Mutating a minibinder against a Bacteroidales DUF6922 domain-containing protein

Target, the DUF6922 domain-containing protein: MTSDELNQFTKNLFWDADPDDLDLEKHKNYIVGRVLDYGEWNDWLFIRSYYGIEIIKDTATSIRSMFPKSLSFISVMTNTPEQQFRCFENVKKKVSNPFR

Starting binder: SPEKEERQERAREILEDLMELISDEEFQENINEESTLVMIELLLKLGKILKKGKKKYRKLFKKVARKMIKIAKKVPSKKVKEAVKELEEFLKEI

Predicted complex (target, then binder):
Amino acid sequence: MTSDELNQFTKNLFWDADPDDLDLEKHKNYIVGRVLDYGEWNDWLFIRSYYGIEIIKDTATSIRSMFPKSLSFISVMTNTPEQQFRCFENVKKKVSNPFR
Amino acid sequence: SPEKEERQERAREILEDLMELISDEEFQENINEESTLVMIELLLKLGKILKKGKKKYRKLFKKVARKMIKIAKKVPSKKVKEAVKELEEFLKEI
Repeated sequence: MTSDELNQFTKNLFWDADPDDLDLEKHKNYIVGRVLDYGEWNDWLFIRSYYGIEIIKDTATSIRSMFPKSLSFISVMTNTPEQQFRCFENVKKKVSNPFR
Repeated sequence: SPEKEERQERAREILEDLMELISDEEFQENINEESTLVMIELLLKLGKILKKGKKKYRKLFKKVARKMIKIAKKVPSKKVKEAVKELEEFLKEI
């Protein structure tokens, strides 16, 4: 990822990745998932502008896990029922966890 | 229904986050056409979820939407003016 691209994101958003190895196209699933769970408003605006809402929808529906509020947000923004997201079953299981 | 209430509660949580965001002076100082249009789009979608919800949810929505309208009116954009008008018309229905 170039310095200009990395500077579009909140500092330390990709704390577990080497920025020299990150690529907006190659690591799209990782980047979208990280923005949805941990990003700020401007991180959302950047990926929305860069990928477009249709690519974000297709990417987000394949993500295995995300926070419940992240799922609700992306479901709202893409007009896509939560049940169409792969992570829906994981979110439901967490809510039904007896330790909740 | 419990599922409908859960969806409305998550929408309420998003509204609280939005209220905090739009109240921040740095956000307001850096507001532009794109940010404003995306925010109004999100508010309209949240409003549709909360339209038939509890009165407390509709009150929170109106509060956030009115604040966003004031901020959005500072943006010199025809598209923003149209989006603001749409949000204002939606507020009359809630």

All structures and effects on binding described here came from computational prediction, not from laboratory measurement.

Trial 1 introduced Glu13Asp and Lys45Thr, and the variant greatly underperformed the starting design in silico. Binder Lys45, in helix 3, had lain against target Val76 and Met77, whereas the shorter threonine reached only Val76. Binder Ile14 also lost target Phe73. Position 13 only grazed target Lys69 with either acid, so lost nonpolar packing was a plausible cause. The starting sequence remained the working design.

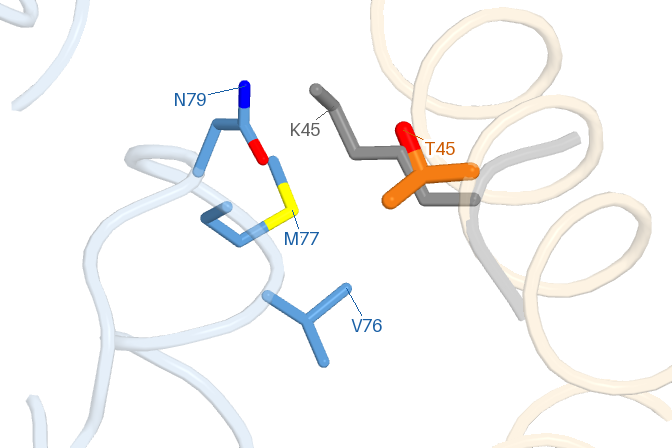
Lys45Thr beside target Val76, Met77 and Asn79, with the old side chain gray, the new one orange and target residues blue. Dashes in these pictures mark polar contacts in a single prediction; the discussion ignores those that don't recur across predictions.

Trial 2, Glu6Ser with Asp17Arg, was predicted to diminish binding sharply and gave no reliable pose. In binder helix 1, Glu6 had only brushed target Lys92 and Val95, but Asp17 had formed a salt bridge with target Lys69. Arginine would replace that attraction with a pairing of like charges. Both mutations were dropped.

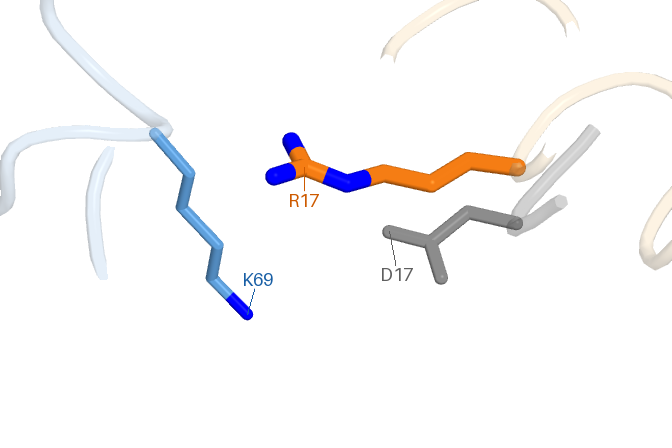
Asp17Arg with target Lys69.

Trial 3 paired Glu6Ile with Asn32Thr and outperformed the working design in silico. Binder Ile6 made no consistent contact with the target at this stage, and loop position 32 made none before or after, so the contacts did not explain the gain. Both mutations were carried forward.

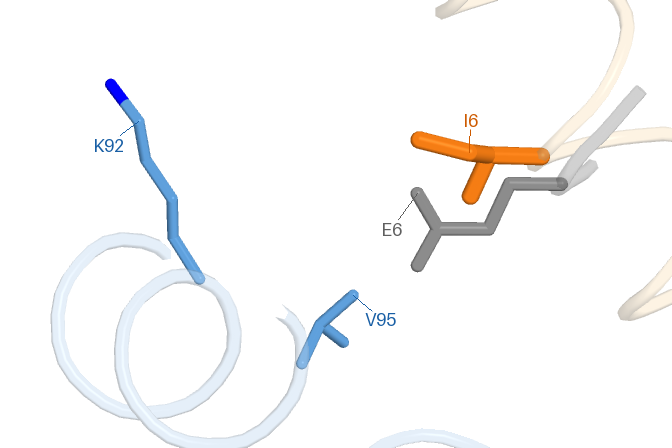
Glu6Ile with target Lys92 and Val95.

In trial 4, Phe27Asn and Glu34Arg were expected to reduce affinity greatly. Binder Phe27, in helix 2, had rested on target Trp41, a contact the small, polar asparagine did not keep. Arg34 hydrogen-bonded to target Ser49, where the glutamate had only skimmed Leu45 and Ser49. However, the binder shifted, its Leu42 leaving target Phe73 and its Lys45 losing a hydrogen bond to target Asn79. The new bond apparently could not offset these losses, and the pair was discarded.

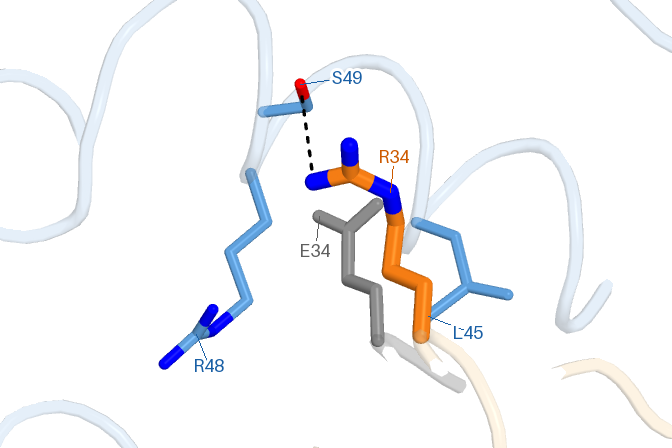
Glu34Arg with target Leu45, Arg48 and Ser49.

Trial 5 combined Arg10Tyr and Glu93Lys, which were predicted to boost binding. In helix 1, Arg10 had leaned on target Ser72; the tyrosine instead settled against target Pro68 and Lys69, and binder Ile14 gained contact with Lys69 too. An aromatic ring suits a proline ring and the hydrocarbon stem of lysine, and it removed a positive charge near Lys69. Position 93, in helix 5, had no lasting target contact either way, making tyrosine the likelier contributor, though it was not tested alone. Both joined the working design.

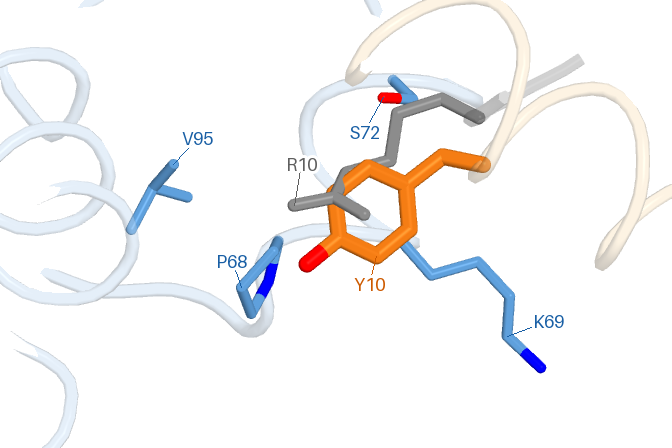
Arg10Tyr with target Pro68, Lys69, Ser72 and Val95.

With Ile14Leu and Lys45Arg, trial 6 underperformed in silico. Binder Leu14 touched the same target residues as isoleucine: Lys69, Ser72 and Phe73. Arg45 kept the packing on target Val76 and added hydrogen bonds to the backbone of Val76 and Met77. Nothing in these contacts accounted for the decline, and neither mutation was kept.

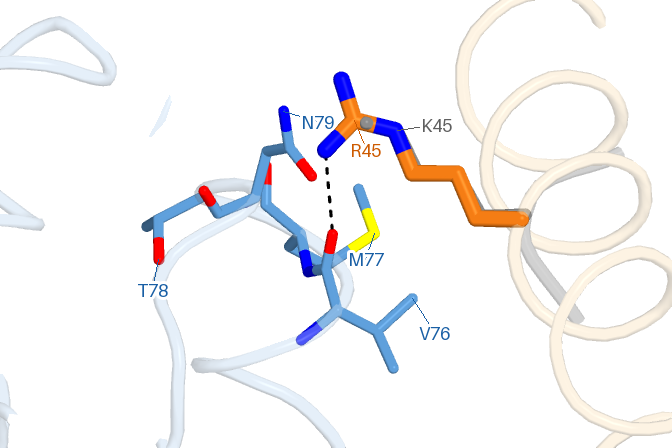
Lys45Arg with target Val76, Met77, Thr78 and Asn79.

Trial 7 tested Ile6Tyr and Val38Asp, and a large reduction in affinity was expected. Binder Ile6 by then packed against target Val95; tyrosine preserved this and hydrogen-bonded to target Glu82. Asp38, in helix 3, retained valine's contacts with target Trp41, Leu45 and Arg48 and formed a salt bridge to Arg48, while binder Lys45 gained a hydrogen bond to the target Met77 backbone. Stripping water from a carboxylate beside tryptophan and leucine may have cost more than these bonds returned. The working design stood.

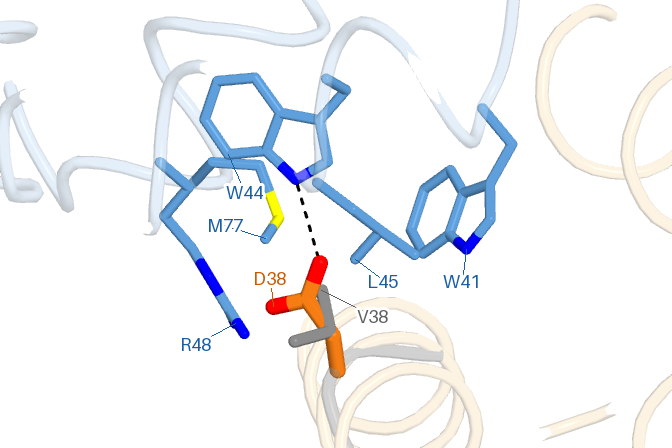
Val38Asp with target Trp41, Trp44, Leu45, Arg48 and Met77.

Glu13Ile and Leu42Met, in trial 8, underperformed by a wide margin in silico, leaving the binder's placement uncertain. Binder Glu13 had been marginal to the interface, but Leu42 had nestled against target Trp41, Phe73 and Met77. The longer, more flexible methionine may have fitted that hydrophobic patch less well than branched leucine. Both were set aside.

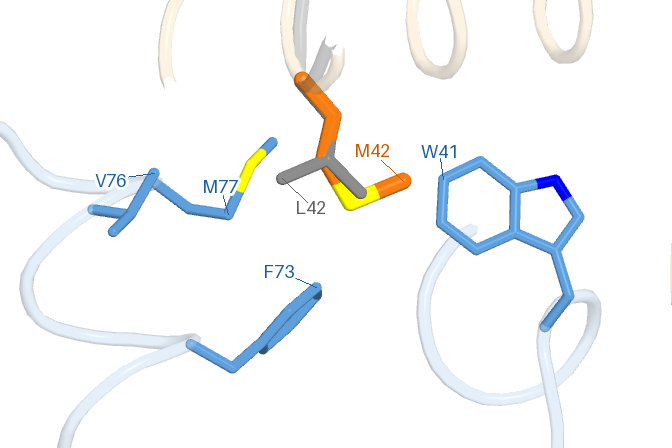
Leu42Met, overlaid on the earlier design's pose, with target Trp41, Phe73, Val76 and Met77.

Trial 9, Phe27Val with Val38Ala, was predicted to diminish binding severely, and no dependable pose emerged. Both original binder residues had contacted target Trp41, with Val38 also meeting Leu45 and Arg48. Shrinking them together probably left too little nonpolar surface against the tryptophan. The pair was not retained.

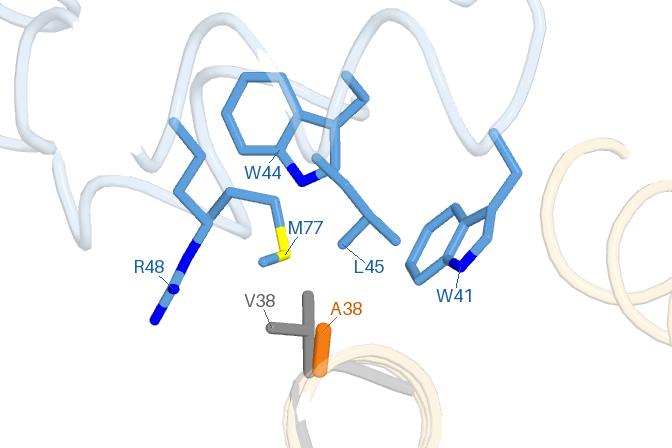
Val38Ala, overlaid on the earlier design's pose, with target Trp41, Trp44, Leu45, Arg48 and Met77.

Trial 10 made Glu13Tyr and Glu34Gln, which were expected to reduce affinity substantially. Before and after, binder position 13 only grazed target Lys69, and position 34 only grazed target Leu45 and Ser49, so the contacts offered no explanation. Each mutation removed a negative charge not far from target Lys69 or Arg48, possibly weakening longer-range attraction. Both glutamates stayed.

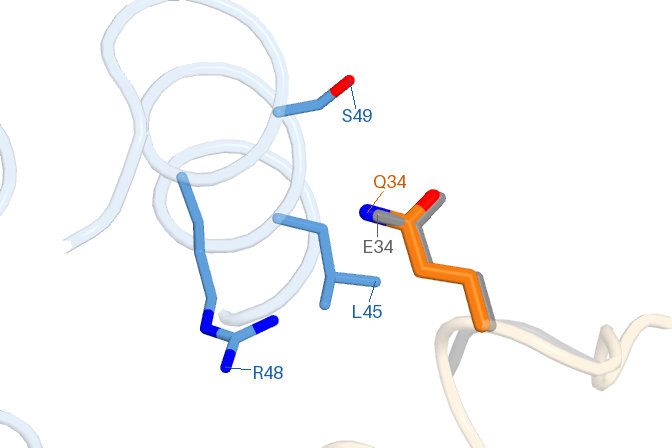
Glu34Gln with target Leu45, Arg48 and Ser49.

In trial 11, Phe27Tyr and Ser35Gln heavily underperformed in silico, with no trustworthy pose. Binder Ser35, in helix 3, had hydrogen-bonded to target Trp41, the residue against which Phe27 packed. Glutamine may have been too long to reproduce that bond, and tyrosine's hydroxyl may have been hard to accommodate. Neither was adopted.

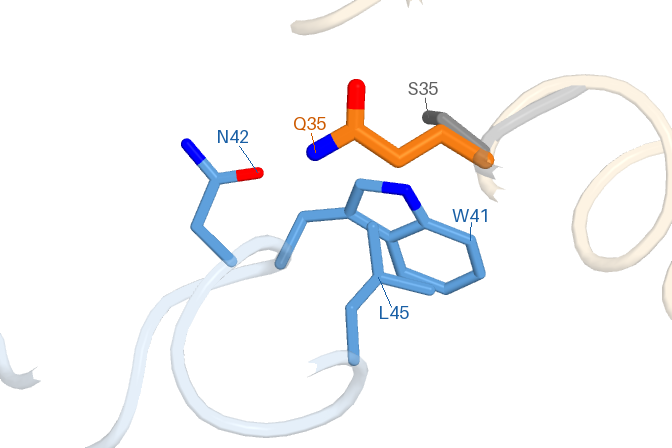
Ser35Gln, overlaid on the earlier design's pose, with target Trp41, Asn42 and Leu45.

Trial 12 introduced Leu18Val and Lys67Ile and was expected to enhance affinity. Neither binder position, in helices 1 and 4 respectively, touched the target consistently before or after. Binder Lys45 did gain a hydrogen bond to the backbone of target Met77. That bond had also appeared in trial 7, so it was no guarantee of improvement; an indirect effect on the binder's own packing was possible. Both mutations entered the working design.

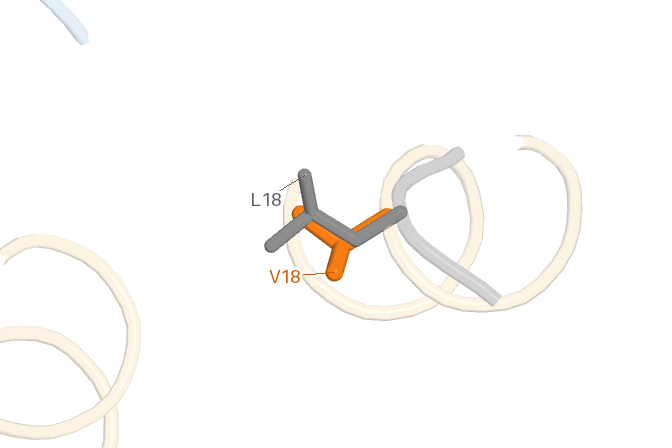
Leu18Val, with no target residue near enough to be drawn.

For trial 13, Val38Met and Leu42Phe were predicted to diminish binding greatly, and the model could not place the binder with confidence. These residues sat a turn apart in binder helix 3, where they had shared target Trp41. Enlarging both probably crowded the surface running from target Leu45 to Phe73 and Met77, even though both remained hydrophobic. They were discarded.

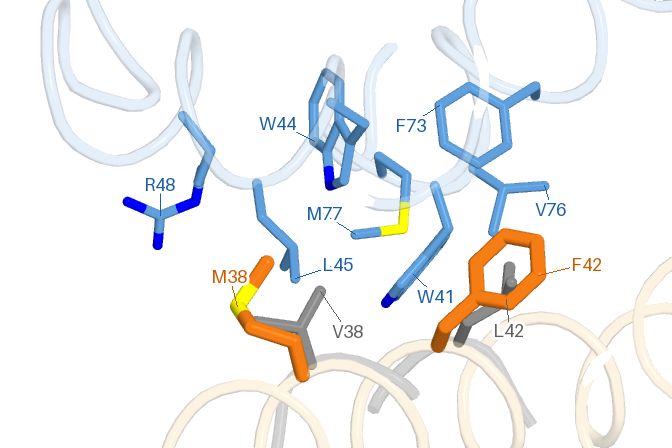
Val38Met and Leu42Phe with target Trp41, Trp44, Leu45, Arg48, Phe73, Val76 and Met77.

Trial 14 combined Ile6Tyr with Glu41Ile and markedly underperformed in silico. Binder Tyr6 again touched target Val95 and hydrogen-bonded to Glu82, now packing against it as well. Ile41, in helix 3, gave up the glutamate's salt bridge to target Arg48 and merely brushed Arg48 and Met77, while binder Lys45 lost its bond to the Met77 backbone. The missing salt bridge was a likely cause, although Tyr6 had now featured in two setbacks and could not be excluded. Neither was kept.

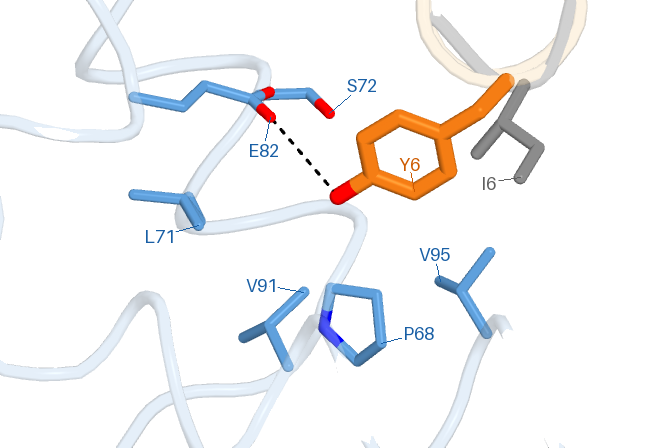
Ile6Tyr with target Pro68, Leu71, Ser72, Glu82, Val91 and Val95.

Val38Phe and Glu41Lys, in trial 15, were expected to reduce affinity steeply and yielded no reliable pose. Lysine put a positive charge where binder Glu41 had paired with target Arg48, and phenylalanine put a bulky ring where Val38 had fitted against target Trp41, Leu45 and Arg48. Repulsion, crowding or both could have been responsible. The working design was unchanged.

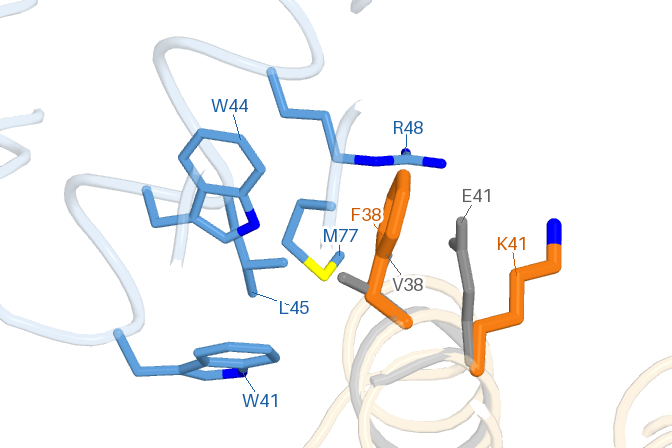
Val38Phe and Glu41Lys, overlaid on the earlier design's pose, with target Trp41, Trp44, Leu45, Arg48 and Met77.

Trial 16, Ile14Glu with Phe27Val, was predicted to diminish binding considerably. Binder Glu14 held on to target Phe73 but lost Lys69 and Ser72, forming no salt bridge with the lysine. Val27 lost what had become only a light touch on target Trp41. Binder Ile6 also left target Val95, and Lys45 lost its bond to the Met77 backbone. A charge at this packing position may have unsettled helix 1. Both mutations were dropped.

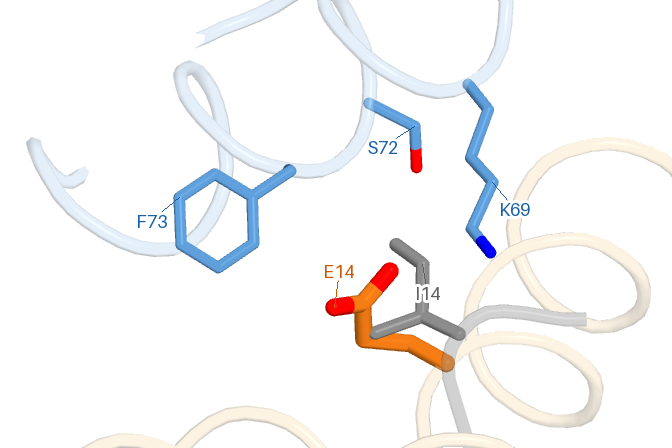
Ile14Glu with target Lys69, Ser72 and Phe73.

The best design overall came from trial 12 and carried Glu6Ile, Arg10Tyr, Leu18Val, Asn32Thr, Lys67Ile and Glu93Lys. It far outperformed the starting binder in silico, with a confidently predicted interface.

Final binder: SPEKEIRQEYAREILEDVMELISDEEFQENITEESTLVMIELLLKLGKILKKGKKKYRKLFKKVARIMIKIAKKVPSKKVKEAVKELEEFLKKI

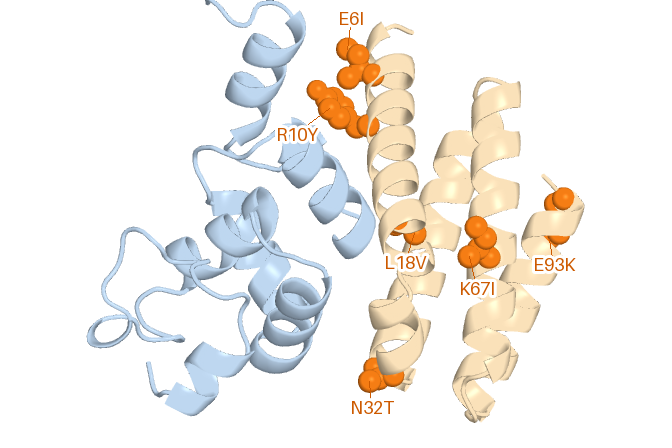
The whole final complex, with the target pale blue, the binder pale orange and side chains that differ from the start as orange spheres.

Because mutations came in pairs, preferences at single positions remained inferences. The predictions favored a closely fitted hydrophobic core on target Trp41, Leu45, Phe73 and Met77, built from binder Val38 and Leu42. Binder Leu21 and Met39 added packing on Trp41, and the small Ser35 hydrogen-bonded to it. Along helix 1, they favored Ile6 against target Val95, aromatic Tyr10 against Pro68, Lys69 and Val95, and nonpolar Ile14 against Lys69, Ser72 and Phe73.

Around this core, the predictions favored acidic binder Asp17 and Glu41 opposite target Lys69 and Arg48, and the long Lys45 lying on target Val76 while hydrogen-bonding to Asn79 and the Met77 backbone. They also favored keeping binder Glu13, Phe27 and Glu34, despite their light contacts. They disfavored resizing the core side chains, placing charges at binder positions 14 or 38, and removing or reversing the salt-bridging acids. Additional hydrogen bonds were not enough on their own to improve predicted binding.